# Nanobody substitutions against a cold shock domain-containing protein

The target is a cold shock domain-containing protein from Chloroflexota.

Target sequence: MHEYRDRTSECQRCGIPFIWTAGEQRAAGGIEPTRRLCPACAQLLPAVSRERGLVKWYNLRRGYGFISRSTGEDLFFHRDALPADAGAIEPNLLLEYGIEHTAKGPQANQIRVLT

Starting nanobody, numbered sequentially along the chain: QVQLQESGGGLVQAGGSLRLSCAVSGSTLFRLGTGWYRQAPGKQREFVASIDFDGSIDYRDSVKGRFTISRDNAKNTVYLQMNSLKPEDTAVYYCNAEFVGSGSPDRTYDYWGQGTQVTVSS

Computed backbone of the complex, before any changes:
């Protein structure tokens, strides 16, 4: 049984302290986001939905790759968005992820490897 | 269409400071890194500073401790704060950005701004 508590955090976009409530943590399944954003900065993002896609390629040396999506353009991801226990990242590995829209371009976040 | 626009150059006395800005716009590619290069008359373009997409920073040895690169992701802008300027820092300063697309793990694309003049008088 997971028990969550309200947490004080700092927004990684604007630096303002905010509360990450127990309910918000539970809705996320306890998975920490790639970035923690205050409610105002989080509202600038589109509505989050998760997709599944296949690793197209991963550049191990530089730490990034792309995901082939059935419903859109290929999606960039960085190794920091991978779970710590991800193992080898090979073409055709099945991933589940959210999409974060940034000034650098869209990228996958909160990646989970599906087996 | 990628566009890079530098600003903030000018004339300054030795020991002075300037802050350069590079506004980045227009791309369907993913931006990997942004940096500054400079070119003095009759010399080759040389690396000054860079900031990678993960926040890693690198500097030319001759500017360490005097120059600071930073970025503002909300404004999609990269800055170069130049302190303790010397006459040998006189050059045209260019913003550069590296992008990647999904087609090949080995291919990236470099884009350059038009440059901004920095002149340091003694």
């Amino acid at each position: 049984m997971h028990e969550y508590r309200d947490r004080t955090s700092e927004c990684q976009r604007c630096g303002i302290p905010f509360i990450w409530t127990a309910g918000e943590q539970r809705a996320a399944g306890g998975i920490e986001p790639t970035r923690r954003l205050c409610p105002a900065c989080a509202q600038l993002l589109p509505a989050v939905s998760r997709e599944r896609g296949l690793v197209k390629w991963y550049n191990l040396r530089r730490g990034y790759g792309f995901i082939s999506r059935s419903t859109g353009e290929d999606l960039f991801f960085h190794r920091d968005a991978l779970p710590a226990d991800a193992g080898a990242i090979e073409p055709n590995l099945l991933l589940e992820y959210g999409i974060e829209h940034t000034a650098k371009g869209p990228q996958a976040n909160q990646i989970r490897v599906l087996t | 269409q990628v566009q890079l626009q530098e600003s903030g150059g000018g004339l300054v006395q030795a020991g002075g400071s300037l802050r350069l800005s590079c506004a980045v716009s227009g791309s369907t590619l993913f931006r990997l890194g942004t940096g500054w290069y400079r070119q003095a008359p009759g010399k080759q373009r040389e690396f000054v500073a860079s900031i990678d997409f993960d926040g890693s920073i690198d500097y030319r040895d001759s500017v360490k401790g005097r120059f600071t690169i930073s970025r503002d992701n909300a404004k999609n802008t990269v800055y170069l704060q130049m302190n303790s300027l010397k006459p040998e820092d006189t050059a045209v300063y260019y913003c550069n950005a590296e992008f990647v697309g999904s087609g090949s793990p080995d291919r990236t694309y470099d884009y350059w701004g038009q440059g901004t003049q920095v002149t340091v008088s003694s």

All structures and binding outcomes here are computed predictions, not laboratory measurements.

## 1. Mutant S104W+P105M

With S104W+P105M, predicted binding is reduced. In the binder's CDR3, Pro105 rests against target Trp57 and forms a backbone hydrogen bond to target Asn59, while Ser104 only grazes Trp57. Losing the rigid proline may loosen the loop, but the mutant cannot be placed reliably and neither substitution is tested alone.

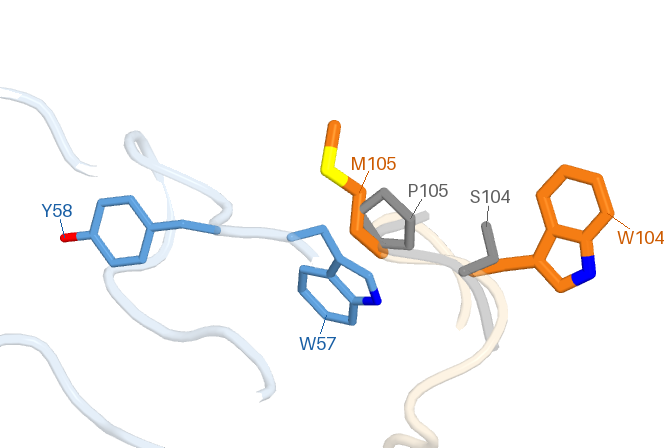
P105M and S104W, with old side chains in gray, new ones in orange, and target Trp57 and Tyr58 in blue. Only one of the repeated predictions is pictured each time, with dashes for its possible hydrogen bonds; only those that persist from model to model count as bonds in the text.

## 2. Mutant G101W+S104V

G101W+S104V scores far below the parent sequence. Both original CDR3 residues lightly touch target Trp57, and Gly101 also approaches target Phe66. No dependable complex emerges, possibly because the loop needs glycine's small size or backbone freedom beside these rings.

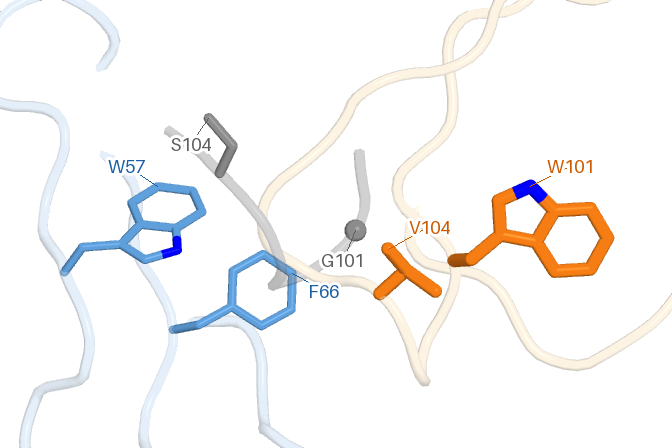
G101W and S104V, laid onto the parent's pose, with target Trp57 and Phe66.

## 3. Mutant R31L+V100I

R31L+V100I improves predicted binding and becomes the parent sequence. In CDR3, Ile100 retains valine's contacts with target Tyr64, Phe66 and Phe76 and also reaches Trp57, so its extra carbon plausibly covers more of this aromatic patch. In CDR1, Leu31 keeps arginine's packing and main-chain hydrogen bond with target Lys104.

Elsewhere, binder Asn76 gains a hydrogen bond to the backbone of target Ala103. Binder Phe53 loses its backbone bond to target Lys104, and binder Glu98 its salt bridge to target Arg62. The net gain cannot be assigned to either substitution alone.

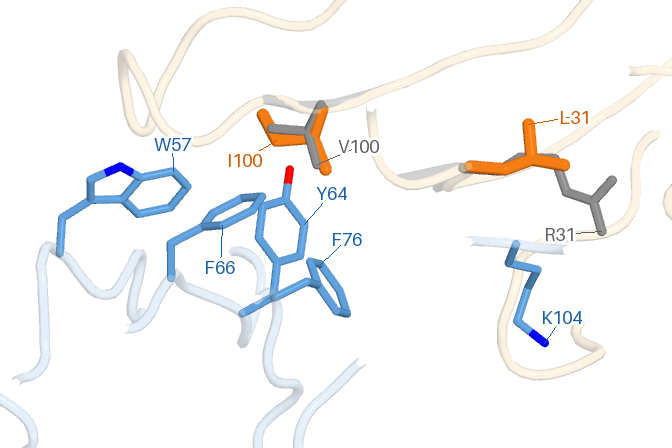
V100I and R31L with target Trp57, Tyr64, Phe66, Phe76 and Lys104.

## 4. Mutant F30E+L31F+P105S

F30E+L31F+P105S has a strongly negative predicted effect. The parent's CDR1 Phe30 lies against target Phe76, Lys104, Gly105 and Gln107, where burying a glutamate is probably costly. The mutant also enlarges binder residue 31 and removes the proline that meets target Trp57. Its own contacts remain uncertain.

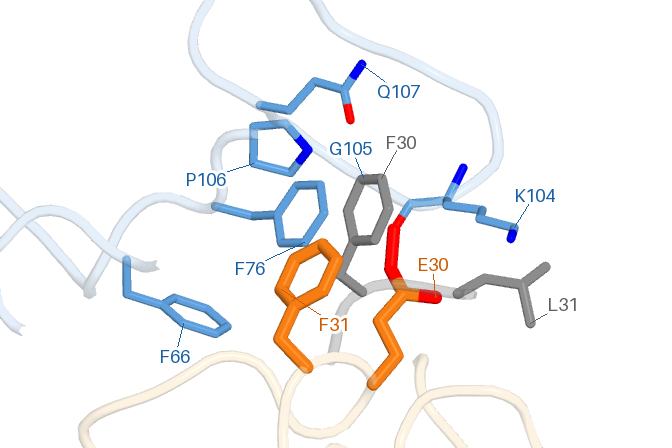
F30E and L31F with target Phe76, Lys104, Gly105 and Gln107.

## 5. Mutant S102N+P105K

For S102N+P105K, predicted binding is much weaker. Binder Ser102 ties CDR3 down through backbone hydrogen bonds to target Lys56 and Trp57, a hydrogen bond to Asp74, and packing against Phe66 and Asp74. Asparagine may be too large for this niche, while lysine gives up proline's ring beside target Trp57. The mutant has no well-defined binding mode.

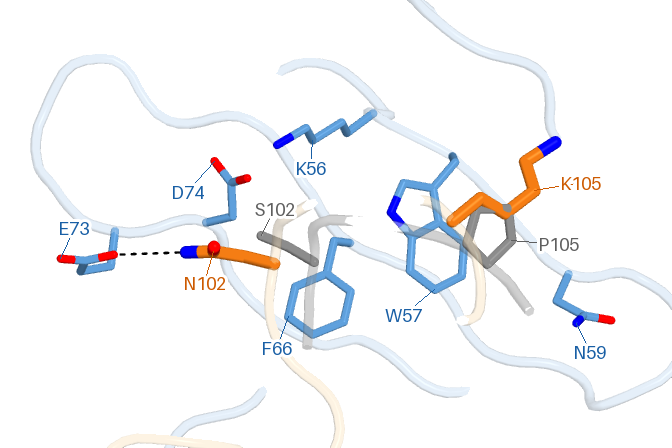
S102N and P105K with target Lys56, Trp57, Asn59, Phe66 and Asp74.

## 6. Mutant L29G+D52A+S104D

With L29G+D52A+S104D, the modelled interface improves, and all three substitutions are carried forward. The contacts do not explain why. Before and after, CDR1 residue 29 brushes target Lys104, CDR2 residue 52 has no persistent partner on the target, and CDR3 residue 104 skims target Trp57.

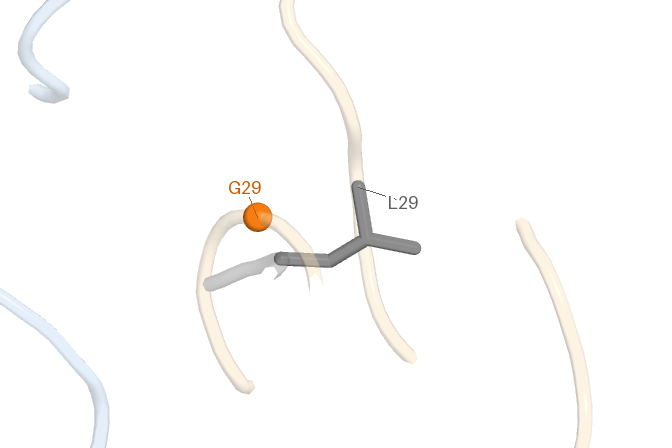
L29G, with no target residue near enough to be drawn.

## 7. Mutant L31Q+A52K

L31Q+A52K scores above the parent sequence and replaces it. Binder Gln31 packs against target Lys104 and keeps the backbone-to-backbone hydrogen bond, as arginine and leucine do. Such a bond uses no side-chain atoms, which may explain this tolerance. Binder Lys52, like alanine, makes no lasting target contact, leaving the gain unexplained.

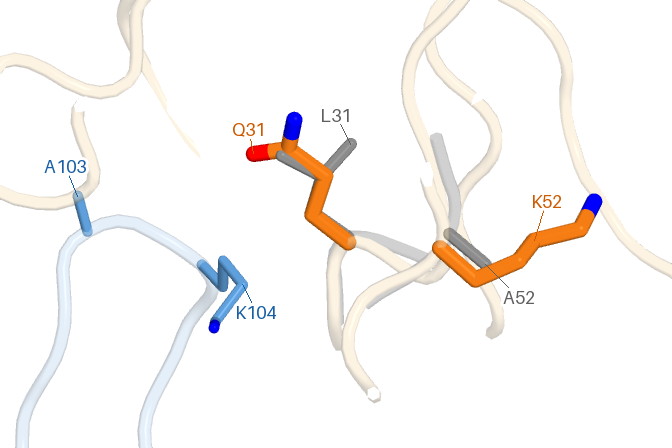
L31Q and A52K with target Ala103 and Lys104.

## 8. Mutant F30V+I100L+G101T

Under F30V+I100L+G101T, the modelled interface deteriorates sharply, and no reliable arrangement is found. Binder Phe30 and Ile100 both meet target Phe76 in the parent. Shrinking one and moving the branch point of the other could spoil that fit, while threonine may crowd the loop near target Trp57.

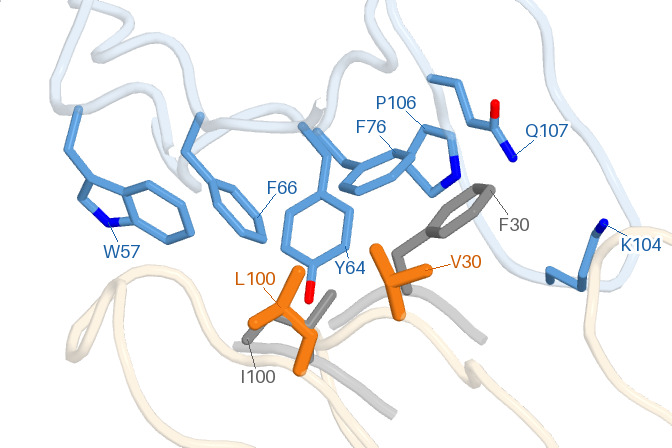
I100L and F30V with target Trp57, Tyr64, Phe66, Phe76 and Lys104.

## 9. Mutant F30Y+F53G

F30Y+F53G greatly reduces predicted binding. Binder Tyr30 preserves phenylalanine's contacts and adds a hydrogen bond to target Gln107. In CDR2, however, Gly53 trades packing against target Phe76, His78 and Lys104 for a backbone bond to Lys104. The missing ring is the likelier cause, apparently outweighing both the new bonds and the separation of binder Arg71 from the like-charged target Lys104.

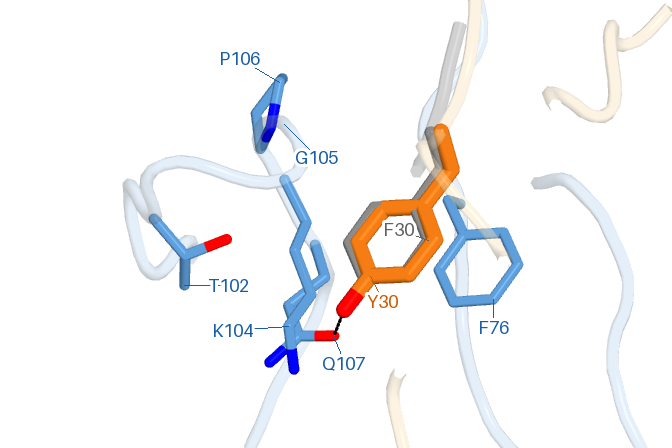
F30Y with target Phe76, Lys104, Gly105 and Gln107.

## 10. Mutant F53Y+S102L

The predicted effect of F53Y+S102L is strongly negative, and the mutant's placement is uncertain. At binder position 102, leucine adds bulk and has no hydroxyl to offer target Asp74. Tyr53 adds a hydroxyl to a ring that previously sat against target Phe76 and His78. Either change could disturb the fit.

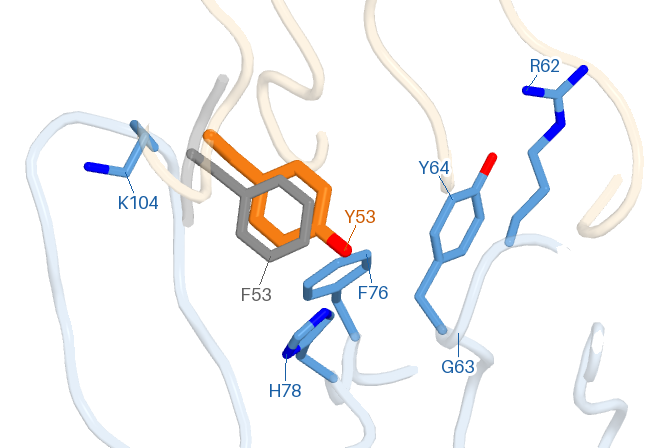
F53Y with target Tyr64, Phe76, His78 and Lys104.

## 11. Mutant F53H+T108I

F53H+T108I scores below the parent sequence. Binder His53 still meets target His78 and forms a backbone bond to Lys104, but no longer packs against Phe76 or Lys104. Its smaller, more polar ring may cover this surface less well. CDR3 residue 108 exchanges a glancing contact with target Tyr64 for packing against Arg62, without rescuing the pair.

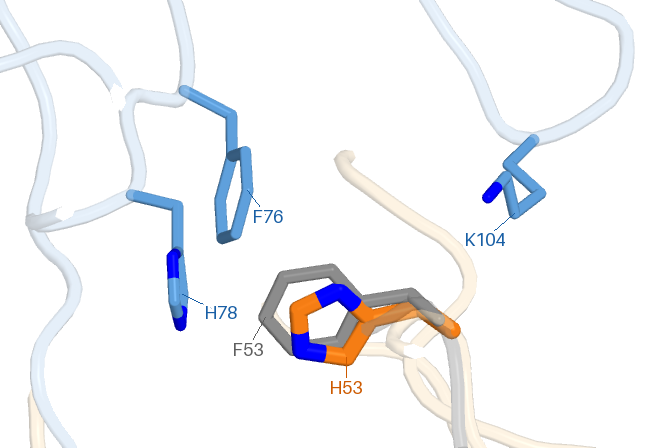
F53H with target Phe76, His78 and Lys104.

## 12. Mutant L32P+S102P

L32P+S102P makes predicted binding far weaker, with no convincing complex. In the parent, CDR1 Leu32 covers target Tyr64 and Phe76, and Ser102 bonds through its backbone to the target strand bearing Lys56 and Trp57. Proline lacks an amide hydrogen and restricts backbone geometry, so it could disrupt both sites.

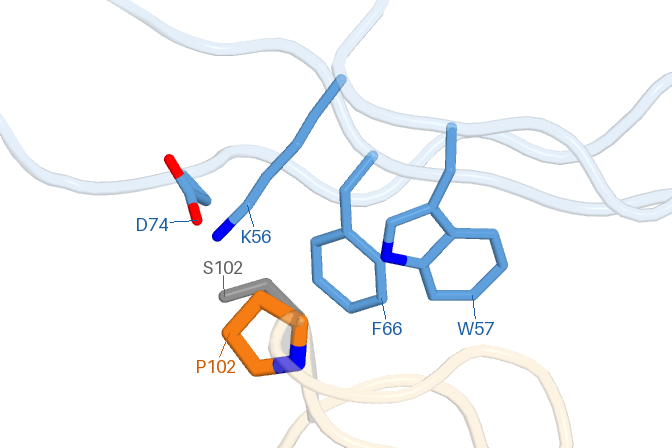
S102P with target Lys56, Trp57, Phe66 and Asp74.

## 13. Mutant G29K+L32I+G101E

With G29K+L32I+G101E, the modelled interface deteriorates markedly. Binder Ile32 loses leucine's contact with target Phe76 and only grazes Tyr64, suggesting that shape matters as well as hydrophobicity. Binder Lys29 and Glu101 remain marginal contacts. Nearby, however, Ile100 loses its packing against target Trp57 and Ser102 its backbone bond to target Lys56, perhaps because replacing the intervening glycine distorts CDR3.

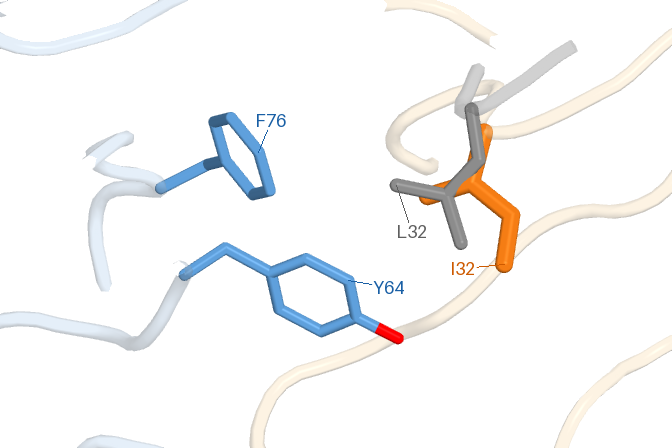
L32I with target Tyr64 and Phe76.

## 14. Mutant Q31D+I100Y

Q31D+I100Y scores far below the parent sequence and cannot be positioned with confidence. Tyrosine may be too large for the place that binder Ile100 occupies among the target's aromatic rings. Binder Asp31 could in principle attract target Lys104, but no benefit is evident in this combination.

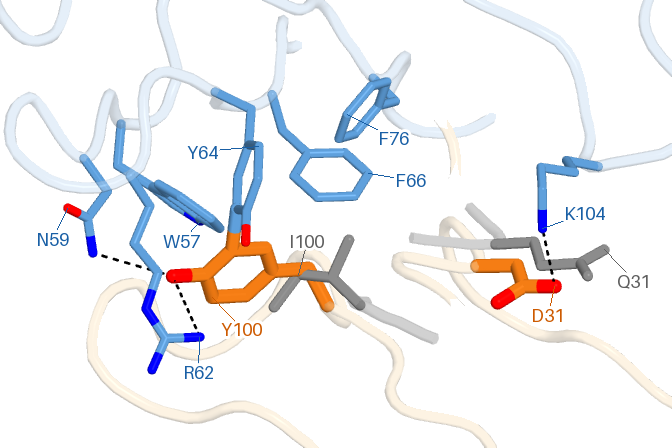
I100Y and Q31D with target Trp57, Tyr64, Phe66, Phe76 and Lys104.

## 15. Mutant G29Y+F53H

For G29Y+F53H, predicted binding is greatly reduced. Binder His53 now packs only against target Lys104, losing Phe76 and His78. Binder Tyr29 brushes target Lys104 but gives up glycine's light contacts with Gly105 and Pro106. The drop exceeds that of F53H+T108I, suggesting that the accompanying substitution also matters.

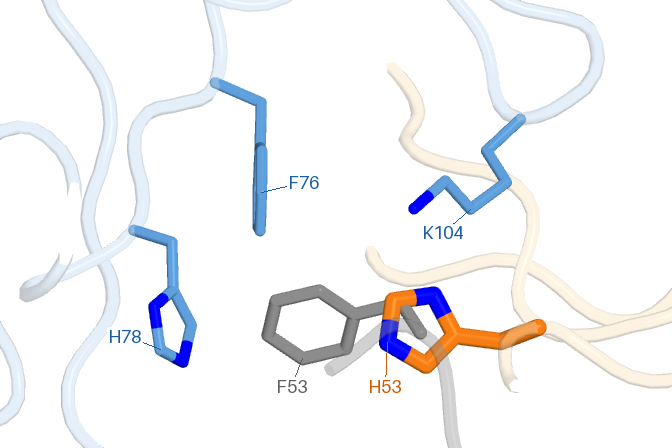
F53H with target Phe76, His78 and Lys104.

## 16. Mutant F30E+Q31E+I100V

F30E+Q31E+I100V has a large negative effect on predicted binding, leaving the contacts unresolved. Valine at binder position 100 supports an interface in the starting design, so suspicion falls mainly on the glutamates. Any attraction to target Lys104 seems insufficient to replace the packing of binder Phe30.

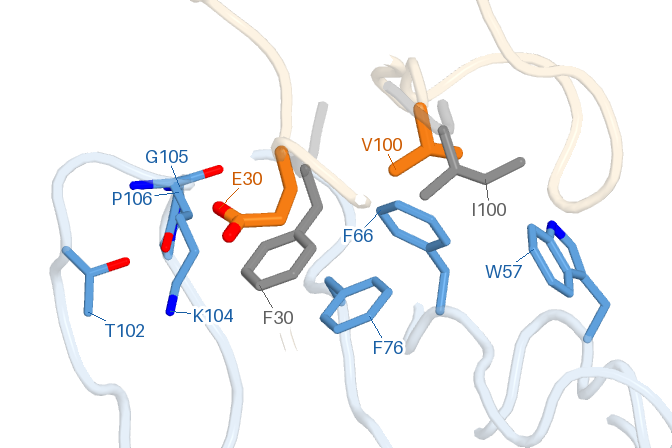
F30E and I100V, laid onto the parent's pose, with target Trp57, Phe66, Phe76 and Lys104.

## 17. Mutant F30A+F53Y+G103P

With F30A+F53Y+G103P, predicted binding is much weaker. The mutant alters both binder phenylalanines that meet target Phe76, removing one ring and adding a hydroxyl to the other. Proline may also stiffen CDR3 where glycine skims target Trp57. No trustworthy complex is obtained, and these effects cannot be separated.

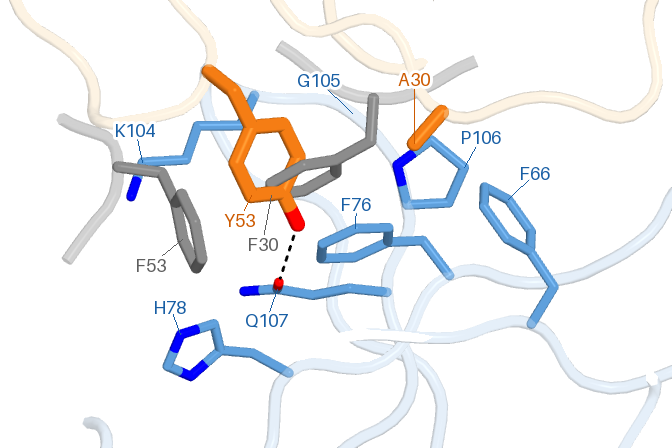
F30A and F53Y with target Phe76, His78, Lys104 and Gln107.

## The final design and what the predictions favor

The best design is mutant 7, which differs from the start by L29G+R31Q+D52K+V100I+S104D. Its predicted binding is far stronger than that of the starting nanobody, although the interface is modelled with only moderate confidence.

Final sequence: QVQLQESGGGLVQAGGSLRLSCAVSGSTGFQLGTGWYRQAPGKQREFVASIKFDGSIDYRDSVKGRFTISRDNAKNTVYLQMNSLKPEDTAVYYCNAEFIGSGDPDRTYDYWGQGTQVTVSS

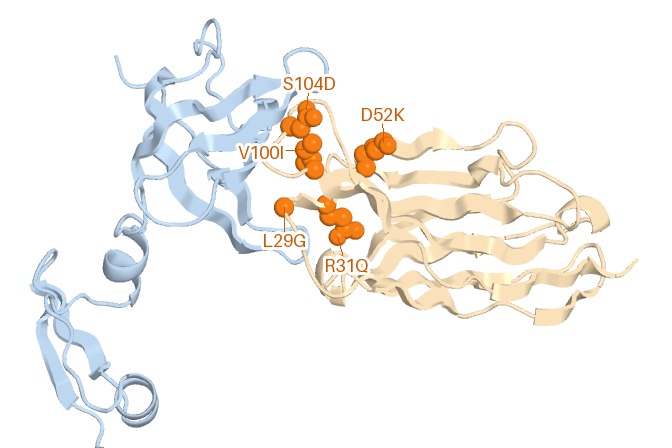
The final complex, with the target in pale blue, the binder in pale orange, and side chains that differ from the start as orange spheres.

The predictions favor closely fitted hydrophobic side chains over the target's aromatic face. On the binder, these are phenylalanines at 30 and 53, leucine at 32 and isoleucine at 100, all converging on target Phe76. In CDR3, they favor flexible Gly101, small Ser102 bonding to target Lys56, Trp57 and Asp74, and Pro105 against target Trp57. Binder Pro105 and Asp106 both form hydrogen bonds with target Asn59. Binder position 31 holds target Lys104 through its backbone and accepts arginine, leucine or glutamine.

Changes to avoid, according to the predictions, are removing either phenylalanine ring, adding bulk at binder positions 100 to 102, placing acidic residues at 30 or 31, and introducing proline into the contact loops. Because every mutant combines substitutions, these preferences for individual positions remain inferences.